# A nanobody at the helical face of Jg1653

The starting design is a nanobody whose three binding loops, CDR1 to CDR3, and part of whose framework lie against a largely helical surface of the Jg1653 protein from Nymphalidae.

Target sequence: MTDYHVLGVLSSAQLRQWVRGKAECKLERVILAGQGHRLLAKAEALPLSQYLTNLILKCDALHAAVEKGSLLELQELLDHDHNRQKYVACYDEAGVGLLHKAVFYNYTDIVVWLVNNYSQLVHQRDSVSIVLALSHSKS

Starting nanobody: QVQLVESGGGLVQPGGSLRLSCAASRSISSMRYLGWYRQAPGKERESVASHFKGRPNIYADSVKGRFTISRDNAKNTVYLQMNSLKPEDTAVYYCTTTDVLTIRPSWGQGTQVTVSS

Co-folded model of the target and the binder:
Amino acid sequence: MTDYHVLGVLSSAQLRQWVRGKAECKLERVILAGQGHRLLAKAEALPLSQYLTNLILKCDALHAAVEKGSLLELQELLDHDHNRQKYVACYDEAGVGLLHKAVFYNYTDIVVWLVNNYSQLVHQRDSVSIVLALSHSKS
Amino acid sequence: QVQLVESGGGLVQPGGSLRLSCAASRSISSMRYLGWYRQAPGKERESVASHFKGRPNIYADSVKGRFTISRDNAKNTVYLQMNSLKPEDTAVYYCTTTDVLTIRPSWGQGTQVTVSS
Repeated sequence: MTDYHVLGVLSSAQLRQWVRGKAECKLERVILAGQGHRLLAKAEALPLSQYLTNLILKCDALHAAVEKGSLLELQELLDHDHNRQKYVACYDEAGVGLLHKAVFYNYTDIVVWLVNNYSQLVHQRDSVSIVLALSHSKS
Repeated sequence: QVQLVESGGGLVQPGGSLRLSCAASRSISSMRYLGWYRQAPGKERESVASHFKGRPNIYADSVKGRFTISRDNAKNTVYLQMNSLKPEDTAVYYCTTTDVLTIRPSWGQGTQVTVSS
């Protein structure tokens, strides 16, 4: 949570220092908060590690699977990953989580599966503006 | 698994150009990430150029403006155009991709680039 708004105030020089200093935990939190591509743009002079690059790709793929309504793809992306409990909590660039997105699109099979296998997502907080928008579009 | 084979390396004078090719054993059109890395003697392997599907390409600061990553989906080939080469560009160059489903990188065996008088 705190790491999300920290990206909004950090200079490119500070982000480069984090990359040089191998502050992977902090950078990982920024990426999981949906800010991976913004991080890439701000850290233009220093490419991220292979791990962090792969994490950005994982978050993109997870959100794409939910947007398509493909439970099979979502399962394949998570079931063989030792870090699945961490990665399933990823946000997209708009601050929307996987469960909230599945609810928004009314993909009942994905909603049931996520709730049954990743119950921590039930209490996951979205950004206030996005939660309000999703709540008002729900009938 | 995709298999990757790099080619196009060699000896070139400072200021010269080379075009590296990376042939893939299967279609690259659906791949979300294509990248070039290099490793100089005694150094860690470092990213040189990255292509994320649907996003602007990203380059290491040391090669920005001189190197260009591109792809030809019909030939299943990824390219690295290297212009204005410097001695510090001397390294073994590797291409890489990541399988969308497993998020597991595939690497080629590398091609040597030597920039020397």

Numbering runs sequentially along each chain, without an antibody scheme. The structures, and every verdict on whether a swap strengthens, weakens or preserves binding, are computed rather than measured.

The binder's Tyr33, Phe52, Thr98 and Ile103 gather around target Leu57. In CDR2, Arg55 hydrogen-bonds to target His37 and forms a salt bridge with target Glu93, while Ile58 rests on target Leu40. The framework adds salt bridges to target Lys22 and Glu44. Each trial alters the incumbent, the best design so far, and is compared with it.

## CDR1 and CDR3 along the central helix

Does p.Tyr33Arg with p.Thr102Ser damage binding to the target? It does; predicted binding suffers. Binder Tyr33 lies against target Thr53 and Leu57, while binder Thr102 only grazes target Lys58. The variant cannot be placed reliably, so its contacts are unknown. A charge may sit poorly where the ring covers a leucine, but neither swap is tested alone.

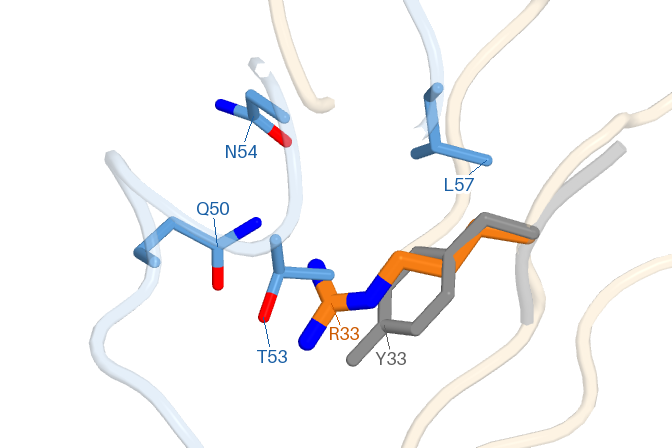
The p.Tyr33Arg swap laid onto the earlier design's pose, with the old side chain gray, the new one orange, and target Gln50, Thr53, Asn54 and Leu57 blue. Here and below, any dashes link polar atoms that lie close in one sampled model; the text counts only contacts that most of the models share.

I'm curious: does p.Pro105Asn leave the target bound more firmly than the incumbent does? Yes, far more firmly in the prediction, and the swap is carried forward. Proline at binder position 105 only brushes target Gln50 and Asn54, whereas asparagine hydrogen-bonds to both and rests against Gln50. Its amide can donate and accept hydrogen bonds, which probably suits these target amides. Elsewhere, binder Arg32 meets target Ala61, and binder Val100 gains contact with target Leu57 and a backbone hydrogen bond to target Lys58.

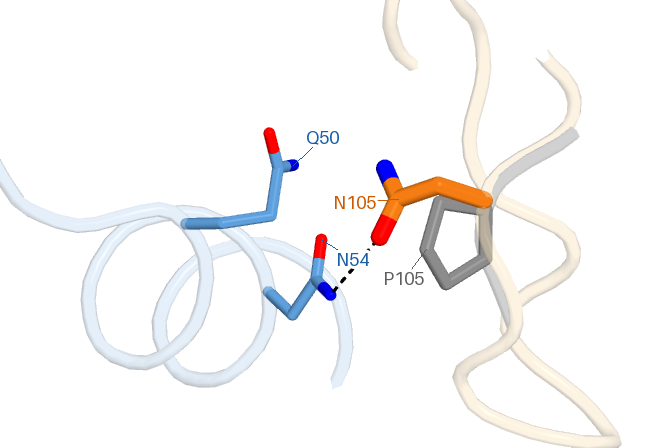
The p.Pro105Asn swap beside target Gln50 and Asn54.

Any binding benefit from p.Tyr33Met? None; it is a large predicted liability. The binder gives up the ring that covers target Thr53 and Leu57, and no dependable pose emerges. Methionine is hydrophobic too, so this lone swap suggests that the site needs something more particular to tyrosine, perhaps its broad, rigid shape.

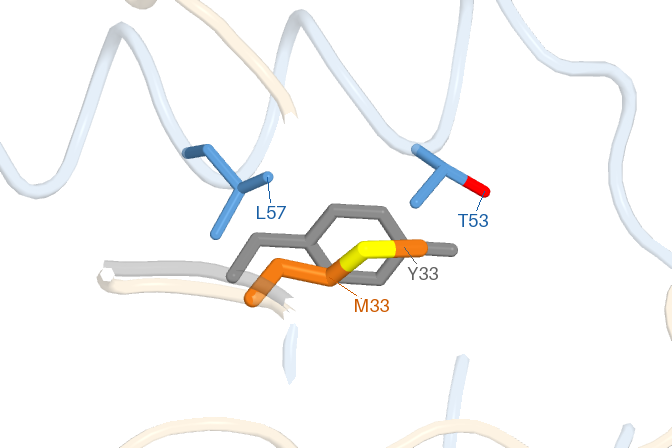
The p.Tyr33Met swap beside target Thr53 and Leu57.

## The helix and its hydrophobic flanks

Does combining p.Ile58Leu with p.Ile103Met harm binding? It doesn't; predicted binding improves, and both swaps join the incumbent. Binder Leu58 stays on target Leu40 but loses the isoleucine's contact with Ala45. Binder Met103 keeps target Asn54 and Lys58, extends to Tyr51, Leu55 and Tyr87, and adds a backbone hydrogen bond to Asn54. Its longer, unbranched chain seems to reach a hydrophobic patch that isoleucine misses, though this trial alone cannot divide the credit.

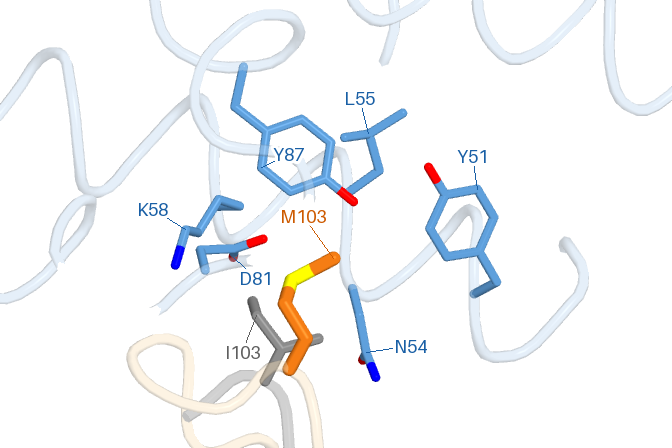
The p.Ile103Met swap among target Tyr51, Asn54, Leu55, Lys58, Asp81 and Tyr87.

Do p.Tyr33Ser and p.Asn105Arg together hold the target more firmly than the incumbent does? No, far less firmly, as modelled. Binder Ser33 still touches target Leu57 but loses Thr53. Binder Arg105 leans on target Gln50 without the hydrogen bonds to Gln50 and Asn54. Either loss could matter, and a new contact between binder Arg32 and target Asp60 does not make up the difference.

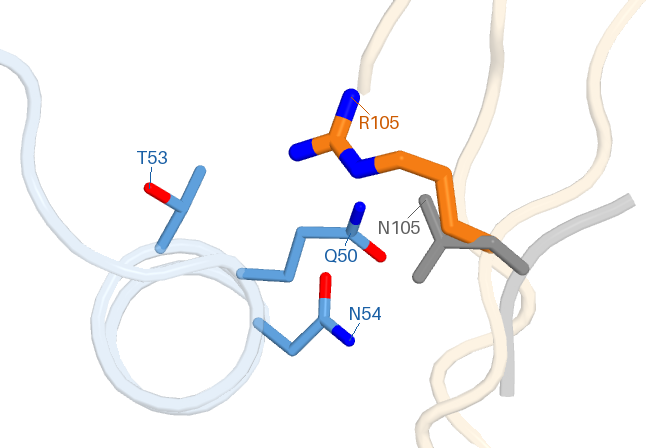
The p.Asn105Arg swap beside target Gln50, Thr53 and Asn54.

Is there any benefit from the reversal p.Leu58Ile? Little benefit or harm is predicted, so the incumbent keeps Leu58. Either isomer sits on target Leu40, and a new backbone hydrogen bond from binder Leu101 to target Lys58 brings no evident gain. Because undoing this swap changes so little, the earlier paired improvement probably comes from binder Met103.

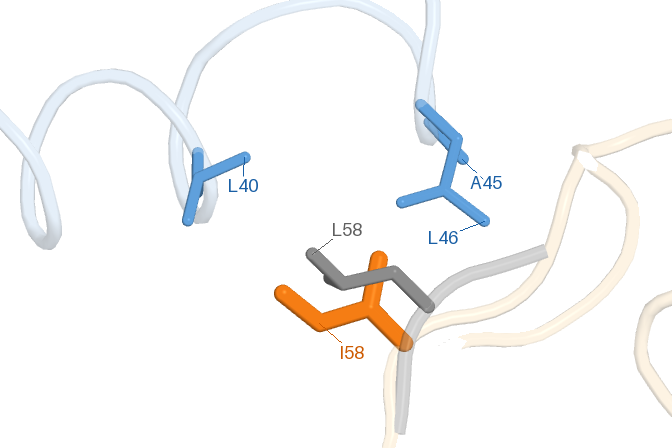
The p.Leu58Ile swap near target Leu40, Ala45 and Leu46.

Does p.Asn105Val damage binding? It does; computed binding weakens. Valine still touches target Gln50, but its hydrocarbon side chain cannot hydrogen-bond to Gln50 or Asn54. Binder Val100 also stops packing against target Lys58, and binder Met103 loses target Tyr51 and its backbone bond to Asn54. The asparagine may therefore help seat the rest of CDR3.

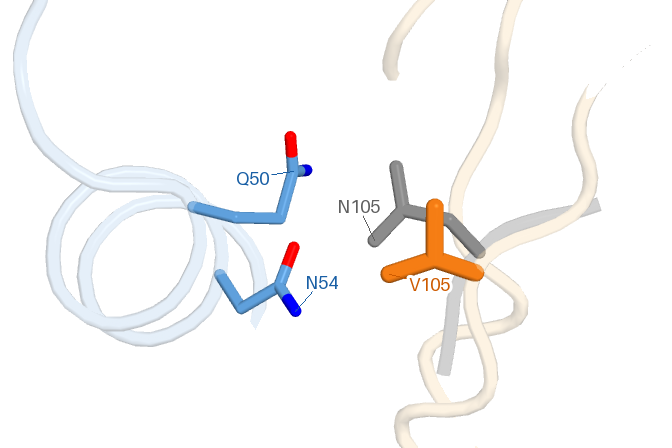
The p.Asn105Val swap beside target Gln50 and Asn54.

## The CDR2 patch and the length of CDR3

Would p.Phe52Glu with p.Arg104Lys leave the target more firmly bound? No, about as firmly in the prediction, and neither is kept. Binder Phe52 covers target His37, Leu40, Thr53 and Leu57. Glutamate retains Leu57 and hydrogen-bonds to His37, which may offset both the lost packing and the like charge of nearby target Asp60. At binder position 104, arginine and lysine alike merely skim target Asn54.

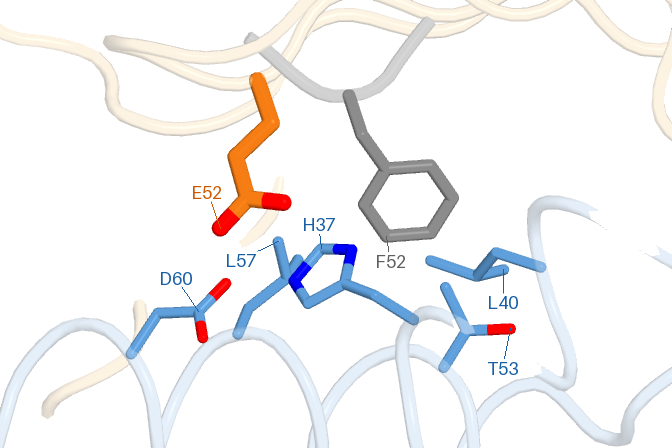
The p.Phe52Glu swap among target His37, Leu40, Thr53, Leu57 and Asp60.

Any gain from p.Met103Leu with p.Asn105Pro? None; the pair is a predicted liability. Binder Leu103 holds on to target Asn54 and Tyr87 but misses Tyr51, Leu55 and Lys58, and binder Pro105 makes no lasting contact. Binder Thr98 also comes away from target Asn54. Shorter reach and lost hydrogen bonds are both plausible causes.

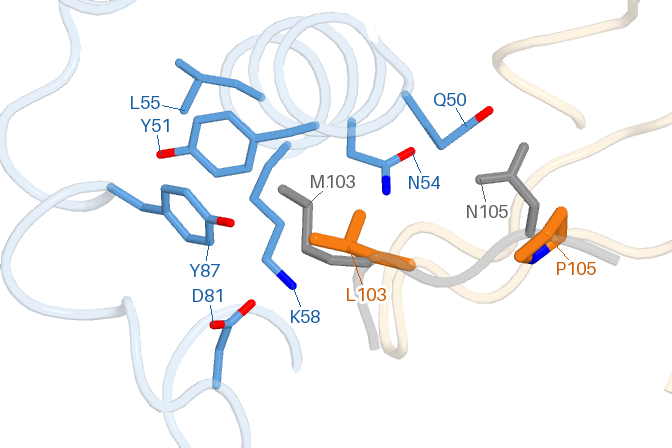
The p.Met103Leu and p.Asn105Pro swaps with target Gln50, Tyr51, Asn54, Leu55, Lys58 and Tyr87.

Does p.Asn105Pro on its own hurt binding? It does; modelled binding suffers. Proline touches target Gln50 here, but the hydrogen bonds to Gln50 and Asn54 are gone. As with valine, binder Val100 loses its packing against target Lys58 and binder Met103 leaves target Tyr51. The proline could thus account for the preceding setback, leaving the cost of leucine at binder position 103 uncertain.

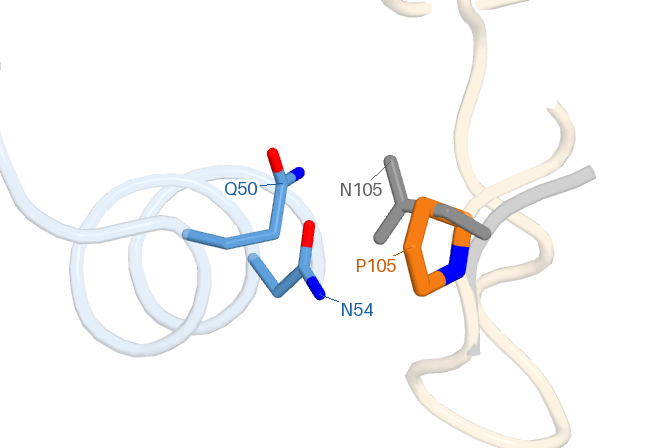
The p.Asn105Pro swap beside target Gln50 and Asn54.

I wonder, does p.Leu101Gln give a firmer hold than the incumbent has? No, the expected hold is much the same, and leucine stays. Binder Leu101 lies against target Glu76 and Leu77. Glutamine keeps Glu76, drops Leu77 and makes a backbone hydrogen bond to target Lys58, apparently an even trade.

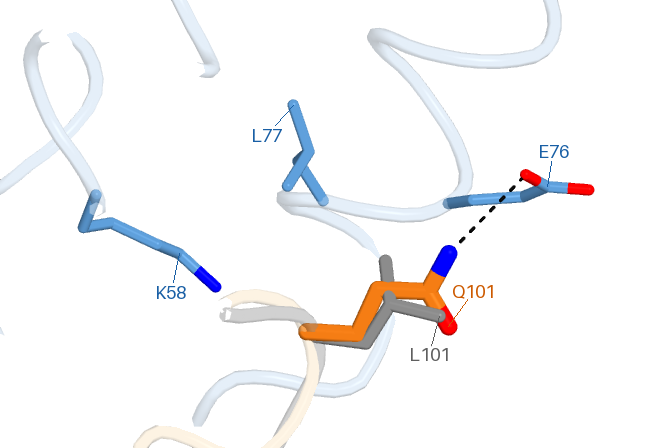
The p.Leu101Gln swap near target Lys58, Glu76 and Leu77.

Does binding benefit from p.Phe52Gln with p.Asn105Thr? No; together they are a computed liability. Binder Gln52 keeps target Leu57 and hydrogen-bonds to Asp60, but gives up His37, Leu40 and Thr53. Binder Thr105 preserves the hydrogen bonds to target Gln50 and Asn54, and binder Arg55 gains a salt bridge to target Asp60. These contacts do not readily explain the decline, since losing the ring is tolerated in the glutamate trial.

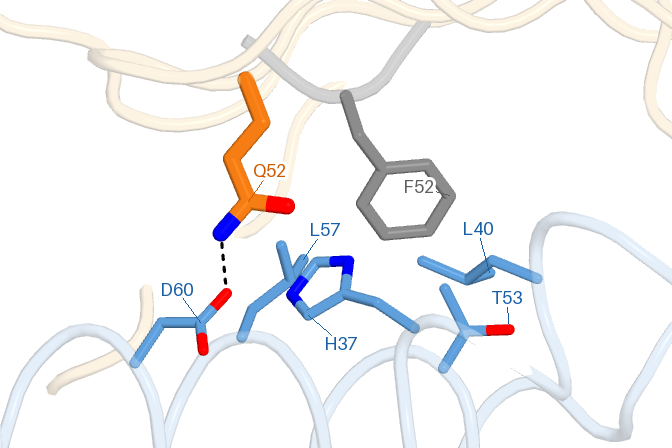
The p.Phe52Gln swap among target His37, Leu40, Thr53, Leu57 and Asp60.

## CDR3 from base to tip

Is p.Asn105Leu damaging to binding? It is; predicted binding falls. Leucine resembles asparagine in shape and still meets target Gln50, but forms no hydrogen bond to Gln50 or Asn54, suggesting that filling the space is not enough. Binder Ser50 and Leu58 pick up target Leu46, while packing is lost between binder Thr98 and target Asn54 and between binder Leu101 and target Glu76.

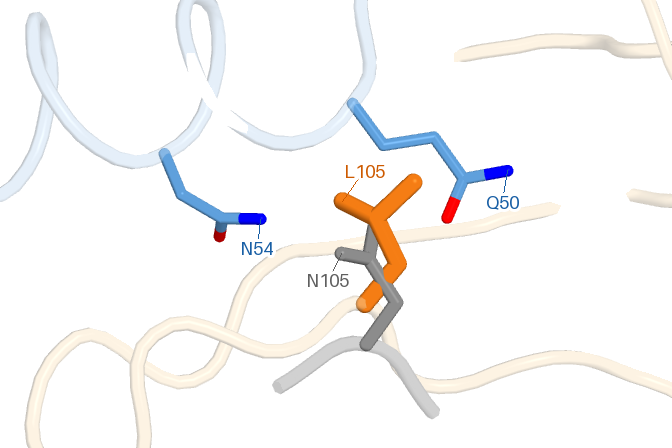
The p.Asn105Leu swap beside target Gln50 and Asn54.

Is the target bound more firmly with p.Thr98Ile and p.Asn105Pro? No, less firmly, by prediction. Binder Ile98 keeps target Leu57 but lacks threonine's hydroxyl and loses target Asn54, while binder Pro105 finds no stable partner. Binder Met103 also slips from target Tyr51 and Leu55. Since proline alone is already unfavorable, the isoleucine's own effect is unclear.

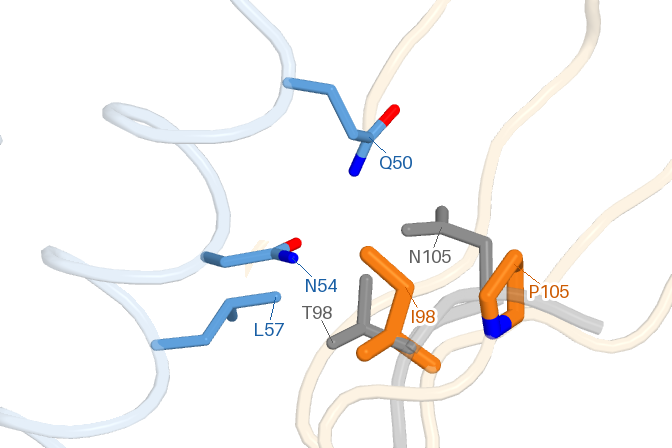
The p.Thr98Ile and p.Asn105Pro swaps beside target Gln50, Asn54 and Leu57.

Any binding benefit from p.Val100Arg with p.Met103Lys? None; the predicted penalty is large. In the incumbent, Val100 nestles among target Leu57, Lys58, Ala61 and Leu77, and binder Met103 occupies the patch around target Leu55. The variant has no trustworthy placement. Positive charges probably fit badly in these largely hydrophobic sites beside target Lys58, but the blame cannot be apportioned.

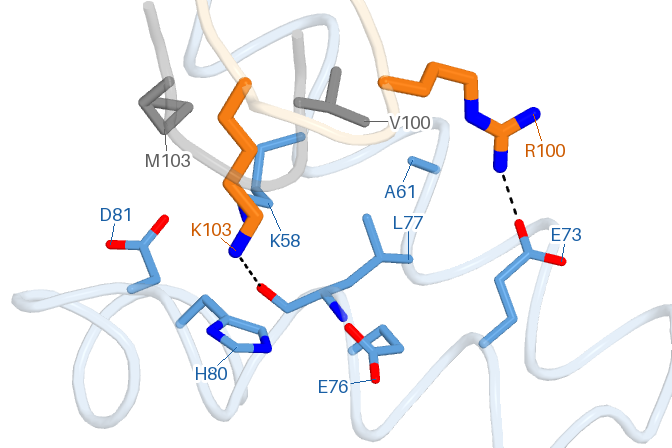
The p.Val100Arg and p.Met103Lys swaps with target Lys58, Ala61, Glu73, Glu76, Leu77, His80 and Asp81.

## The whole interface

The best design carries p.Ile58Leu, p.Ile103Met and p.Pro105Asn. It is predicted to bind far better than the start, and its interface is modelled with confidence.

Final nanobody: QVQLVESGGGLVQPGGSLRLSCAASRSISSMRYLGWYRQAPGKERESVASHFKGRPNLYADSVKGRFTISRDNAKNTVYLQMNSLKPEDTAVYYCTTTDVLTMRNSWGQGTQVTVSS

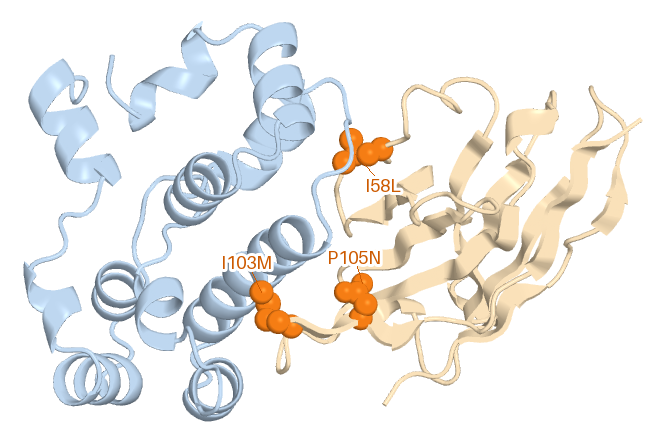
The final complex, with the target pale blue, the binder pale orange, and binder Leu58, Met103 and Asn105 as orange spheres.

The predictions favor a binder that covers the target helix from Gln50 to Ala61, pairing its amides with hydrogen bonds and its hydrophobic surface with close packing. On the binder, that means asparagine at 105 facing target Gln50 and Asn54, a long, flexible methionine at 103 reaching target Tyr51, Leu55 and Tyr87, and tyrosine at 33 over target Thr53 and Leu57. Binder Thr98 and Val100 supply a small polar and a small hydrophobic side chain along the same helix, though neither is varied alone.

There is more latitude at binder position 58, which takes leucine or isoleucine, and at 101, which takes leucine or glutamine. Binder Phe52 packs broadly, but its replacements come in pairs and give mixed results. The predictions argue against replacing binder Tyr33, against proline or aliphatic side chains at 105, and against placing positive charges at 100 and 103 together.